User: How can a minibinder grip a site made largely of loops, where aromatic and aliphatic side chains need covering and backbone groups need hydrogen-bond partners? The target is an Acinetobacter pseudouridine synthase RsuA/RluA-like domain-containing protein.

Target sequence: MFADRLVKKTYQAIAPYNPNLVFPLSVCLRMEKGEPFYTMQVTEGTANSHTEIEMLEHHQGWAKYQLYPSTGKQHQLRVHLNWLNIAIKYDPFYPEVIHKDPNDFSQPLQLLAHKIEFIDPITQQLLCFCSAYELTL

Starting binder: GLFKFKNYVVAVERTYIKNKKGEYALDMNFTVYPKEDYELTDKELKKVKKLFKKMKKKTLKYQKKNGMPLDGDFVLHIIGDGSDYPQ

Folding the sequences together gives this model.
């Protein structure tokens, strides 16, 4: 039943402001497994990952981005922003793996699954499931 | 944070998010990365589920101690089990 459903996912991220990037922008990249094996890397070849990116606001060198992945590759948003040289704030894997104590609650990854939208295939109504939370600068 | 095992790695990642009241809440993503095509055994699955529950309890305890909302998402992902990949 739900396999034919069109789904739109929206994420928010805090990452560096880069005035040389023009938004909105589209990232299309080939992603493959990286080293170490739990990371991903960008390689040459046919793109298998796609993200649309908007910049919502910026303050004191940081920006809030809205991200629309149309594919679901492992760490796609983290890798795409890293490739743009605006790696997500406090990302422990990108650009490099940082080994944090699992009991350390400081500096959490600044990435939020904000919204999911789809059309109910029976009623043809747009359904929206939005997080009560937002990232802030 | 990482827990490294012989044939898989567990990453515990948290996000601070600010609700409409201006309060910080925590999500926790607990992701199991098997090496290559390794499938976790039933014993290993029980171990990671127990570890997930332990990390969830620690996160809730931290939230309670700091007066944080307790309604964040605590999610267990096992890469390669047919579920969606974490972003």
């Amino acid at each position: 039943m739900f396999a034919d459903r069109l789904v739109k996912k929206t994420y928010q991220a805090i990452a560096p402001y880069n005035p040389n990037l023009v938004f909105p922008l589209s990232v299309c990249l080939r992603m493959e497994k990286g080293e170490p094996f739990y990371t991903m890397q960008v390689t040459e070849g046919t793109a298998n990952s796609h993200t649309e990116i908007e910049m919502l606001e910026h303050h004191q060198g940081w920006a809030k981005y809205q991200l629309y992945p149309s594919t679901g590759k492992q760490h796609q948003l983290r890798v795409h922003l890293n490739w743009l040289n605006i790696a997500i704030k406090y990302d422990p894997f990108y650009p490099e793996v940082i080994h944090k104590d699992p009991n350390d609650f400081s500096q959490p990854l600044q990435l939020l699954a904000h919204k999911i939208e789809f059309i109910d295939p029976i009623t043809q109504q747009l359904l929206c499931f939005c997080s009560a939370y937002e990232l802030t600068l | 944070g990482l827990f490294k095992f012989k044939n898989y790695v567990v990453a515990v990642e948290r996000t601070y998010i600010k609700n409409k009241k201006g309060e910080y809440a925590l999500d926790m993503n607990f992701t199991v990365y098997p090496k290559e095509d390794y499938e976790l055994t039933d014993k290993e699955l029980k171990k990671v589920k127990k570890l997930f529950k332990k990390m969830k309890k620690k996160t809730l305890k931290y939230q309670k101690k700091n007066g944080m909302p307790l309604d964040g998402d605590f999610v267990l992902h096992i890469i390669g089990d047919g579920s969606d990949y974490p972003q």

Advisor: It has to combine nonpolar packing with well-placed polar groups. Every structure and outcome here is computed, not measured in an assay. Each round edits the template, meaning the best design so far.

User: Might Q87N, at the binder's C-terminus, be expected to bind more poorly?

Advisor: No, predicted binding is similar, so the template stays. Glutamine rests against target Y11 and L77, while the shorter asparagine only grazes Y11 and nearby residues. Two hydrogen bonds elsewhere also go, at no apparent cost.

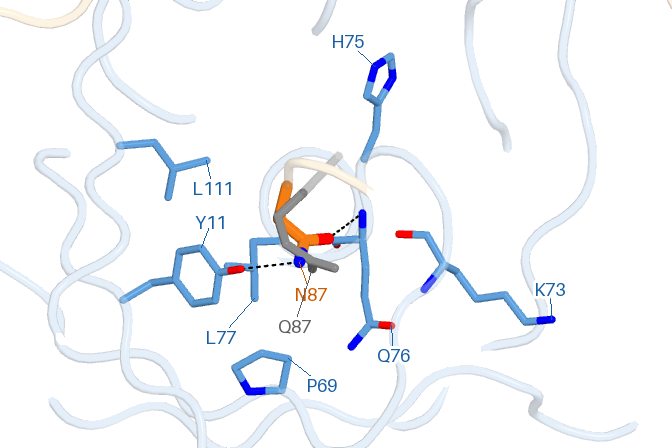
Q87N near target Y11 and L77, with the old side chain gray, the new one orange and target residues blue. The close-ups each come from a single predicted structure, whose polar contacts are dashed; only those that persist from model to model count as bonds in the text.

User: Does the binder attach better after I17V, S83D and P86V?

Advisor: Yes, it is predicted to, and this becomes the template. In strand 2, V17 keeps contact with target L112 and Y133, while loop residue D83 just brushes target G72. Proline 86 offers a backbone hydrogen bond to target H75; valine bonds to Q76 and nestles among target Y11, P69, G72, Q76 and L77. That added packing plausibly helps, though no edit is isolated.

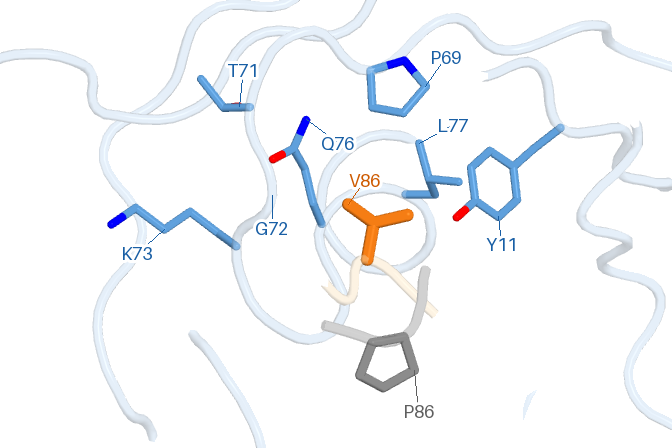
P86V among target Y11, P69, Q76 and L77, with the old binder laid onto the new pose.

User: Do G1Q, R14H and Q87L weaken or strengthen the grip?

Advisor: They weaken the predicted grip. In strand 2, histidine keeps arginine's contact with target F105 but loses its hydrogen bond to the P102 backbone, perhaps for lack of reach. Binder Q1 settles against P102 as F3 leaves it, and L87 retains target Y11 and L111.

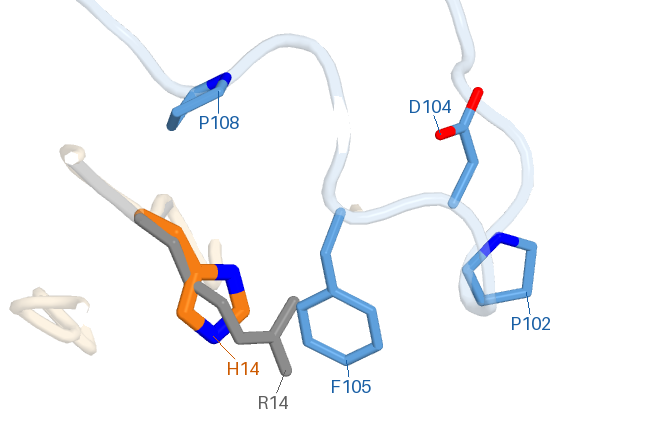
R14H beside target P102 and F105.

User: Does Y62Q, in the binder's helix, favour or disfavour binding?

Advisor: It strongly disfavours predicted binding. Glutamine still meets target F105, but binder T59 loses that contact and A11 loses target F93. A broad aromatic ring probably covers F105 better than a flexible amide can.

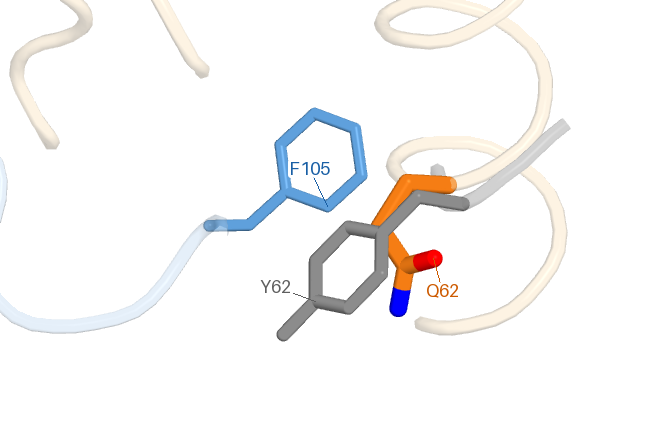
Y62Q against target F105.

User: Might V9I, V17F and K58H together bind more poorly?

Advisor: Yes, poorer binding is expected. Each keeps its target partners: F37 and Y38 for position 9, L112 and Y133 for 17, and N103 for 58. However, binder T15 loses its hydrogen bond to the target L111 backbone, so extra bulk may displace strand 2.

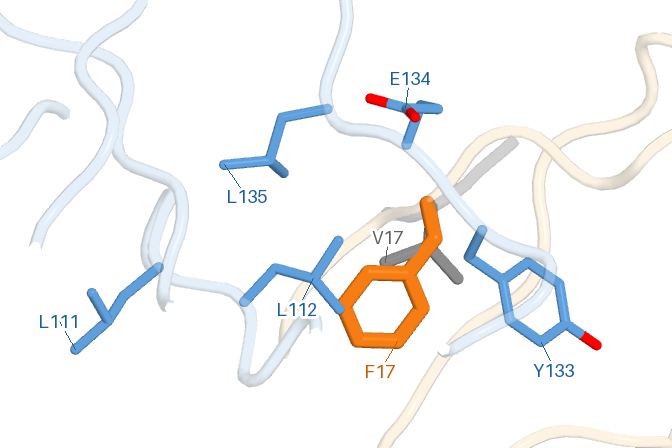
V17F beside target L112 and Y133.

User: Does the binder attach better with just R14H and Q87L?

Advisor: No, it should attach less well. The hydrogen bond from position 14 to target P102 again disappears, while L87 keeps glutamine's partners. The decline therefore does not require G1Q, but this round cannot separate the other two edits.

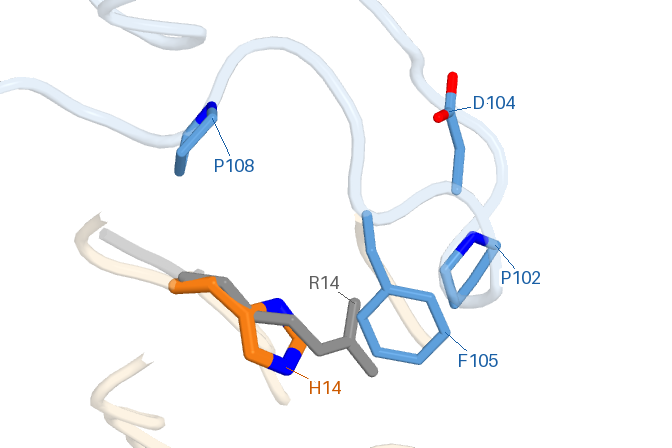
R14H near target P102, D104, F105 and P108.

User: Do R14E, V17W and L26S weaken or strengthen the hold?

Advisor: They weaken the modelled hold. Glutamate cannot donate arginine's hydrogen bond to target P102, and serine in strand 3 gives up leucine's contact with target F105. Tryptophan additionally reaches target L135, but binder T15 loses its bonds to the target backbone. Any of these changes could contribute.

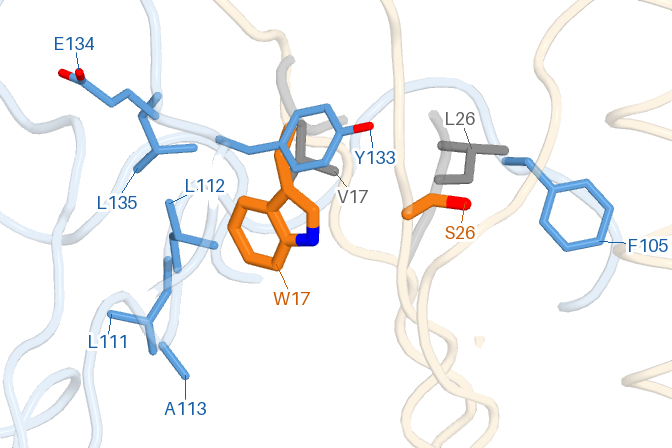
V17W and L26S with target F105, L112, Y133 and L135.

User: Do D27N and Q87L favour or disfavour binding?

Advisor: Neither, by prediction, so the template stands. Position 27 in strand 3 only skims target L112 as either acid or amide, and position 87 still lies against target Y11 and L111.

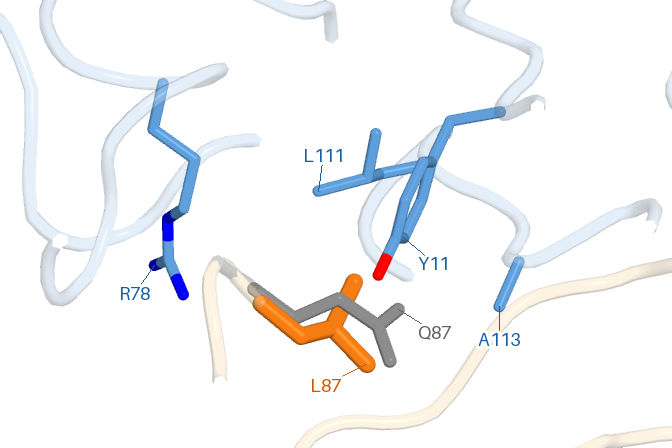
Q87L beside target Y11 and L111.

User: Might Q87L alone bind more poorly?

Advisor: Yes, poorer binding is expected. Leucine keeps target L111 but loses Y11, and neighbouring binder V86 loses its packing and backbone bond with target Q76. This edit could thus account for the declines in the R14H rounds, and D27N may offset it.

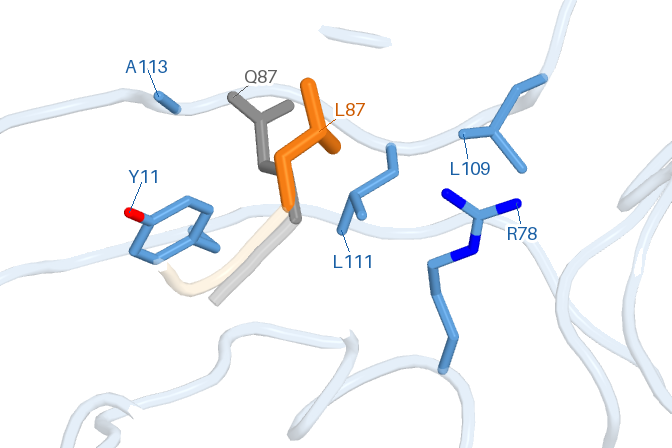
Q87L near target Y11, L109 and L111.

User: Does the binder attach better after Y16K, in strand 2?

Advisor: Yes, predicted attachment improves, and K16 joins the template. Lysine lies against target P108 just as tyrosine does. The only new feature is binder E13 approaching the like-charged target D91, so the contacts do not explain the gain.

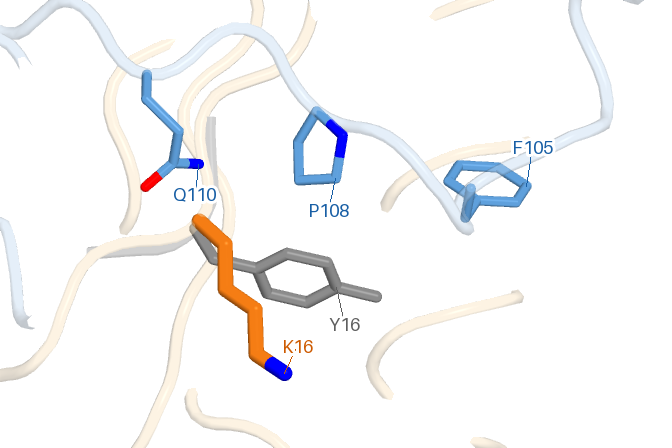
Y16K beside target P108.

User: Does the loop edit I79Q weaken or strengthen the grip?

Advisor: Neither; the computed grip is essentially unchanged, and isoleucine stays. Both side chains lean on target Q74, suggesting that this spot tolerates a polar group.

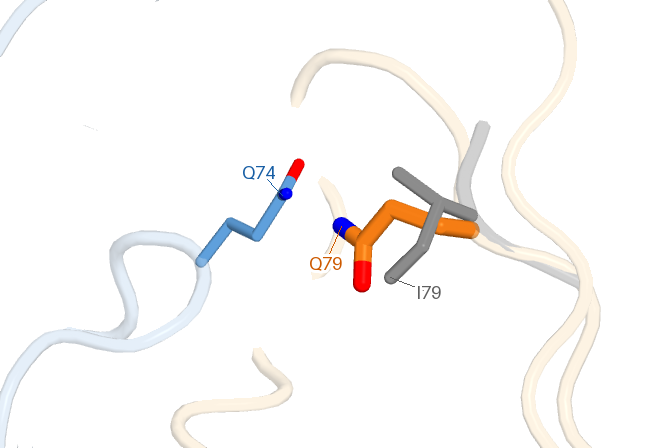
I79Q against target Q74.

User: Do D27N and I79F favour or disfavour binding?

Advisor: They favour predicted binding, and both enter the template. F79 keeps contact with target Q74, and N27 now grazes target Y133 as well as L112. Binder D71 trades its hydrogen bond to Y133 for packing, joined by D73, while E13 moves away from target D91. Removing a charge near Y133 or laying a ring against Q74 could help, but neither edit is tested alone.

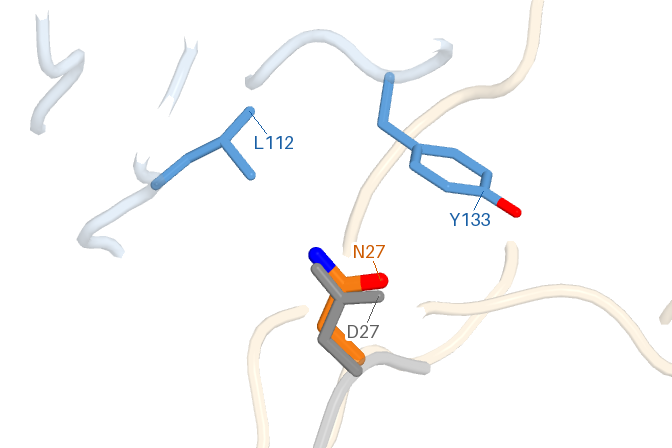
D27N near target L112 and Y133.

User: Might M55S with G72V bind more poorly?

Advisor: No, binding is expected to be similar, and neither is kept. Helix position 55 loses only faint contact with target P102 and N103. Binder loop position 72 exchanges a backbone hydrogen bond to target Y133 for packing, possibly an even trade.

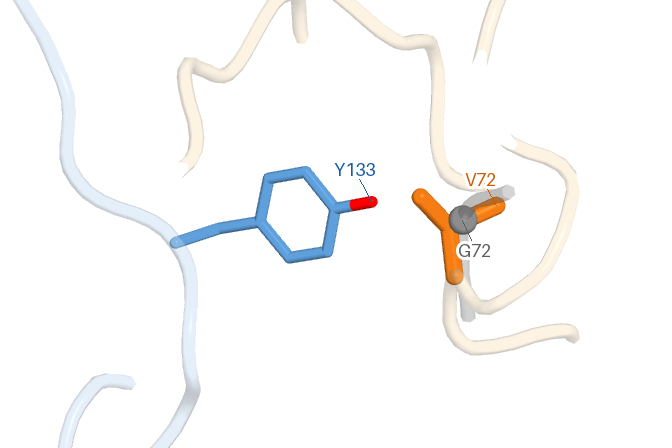
Binder edit G72V beside target Y133.

User: Does the binder attach better after N27S, K35P and E44D?

Advisor: No, predicted attachment is poorer. Serine loses the light touch on target L112 and Y133, and binder D73 also leaves Y133. Proline keeps lysine's contact with target F37 but may constrain its loop. Helix position 44 has no lasting target contact either way. The cause remains unresolved.

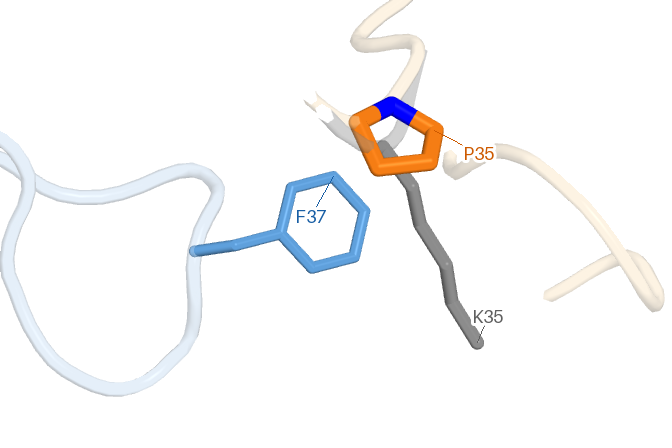
K35P against target F37.

User: Do L2F and D84E weaken or strengthen the grip?

Advisor: Neither, in the prediction, so the template is unchanged. In strand 1, phenylalanine leaves target Y38, keeps F93, and gains P92, V97, H99 and a backbone bond to K100. Glutamate loses aspartate's salt bridge to target K9 and hydrogen bond to target G72. Gains and losses may cancel.

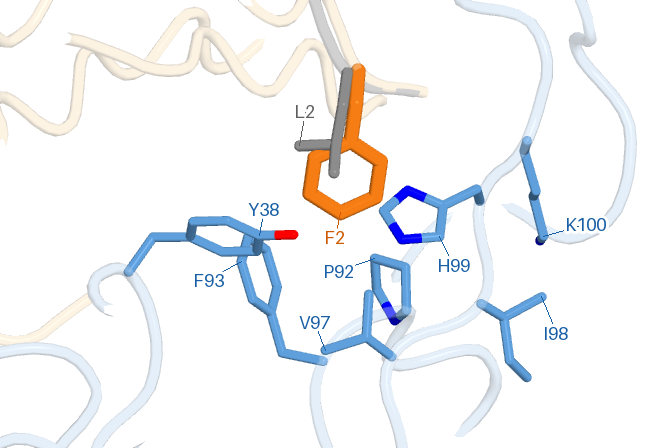
L2F among target Y38, P92, F93, V97 and H99.

User: Do E13F, Y24A and Y33F favour or disfavour binding?

Advisor: They strongly disfavour predicted binding. Each strand edit removes a polar link: E13's salt bridge to target R78, Y24's hydrogen bond to target T136, and Y33's to target H75. Both phenylalanines still make nonpolar contacts, which apparently cannot compensate, though each edit's share is unknown.

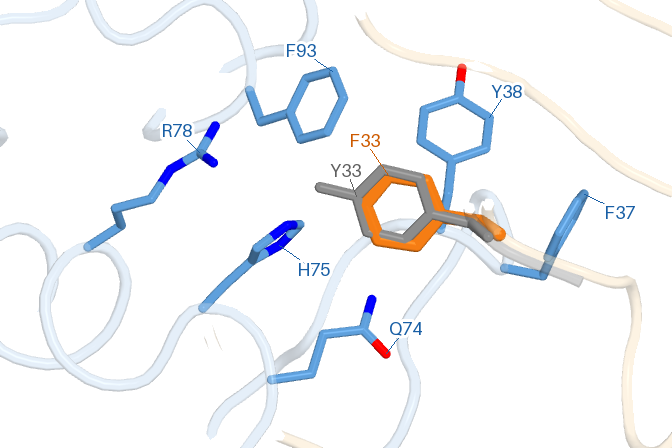
Y33F beside target Y38, Q74 and H75.

User: Which design is best overall?

Advisor: The template carrying Y16K, I17V, D27N, I79F, S83D and P86V. It is predicted to bind far better than the start, with a confidently modelled interface.

Final binder: GLFKFKNYVVAVERTKVKNKKGEYALNMNFTVYPKEDYELTDKELKKVKKLFKKMKKKTLKYQKKNGMPLDGDFVLHIFGDGDDYVQ

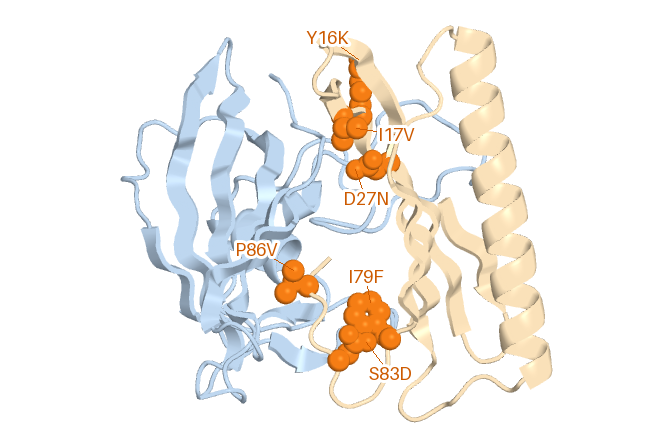
The final complex, with the target pale blue, the binder pale orange and side chains that differ from the start as orange spheres.

User: What does this target want from a binder?

Advisor: The predictions favour a strand that hydrogen-bonds to the target backbone through binder R14, T15 and K18, with lysine over tyrosine at 16. They also favour an aromatic ring at 62 against target F105, and an amide over leucine at 87.

Combined edits suggest, less certainly, compact valines at 17 against target L112 and Y133 and at 86 near target Y11 and L77, plus neutral asparagine at 27 and phenylalanine at 79. They also argue against bulky aromatics at 17, and against stripping the acid from 13 and the tyrosine hydroxyls from 24 and 33, which pair with target R78, T136 and H75.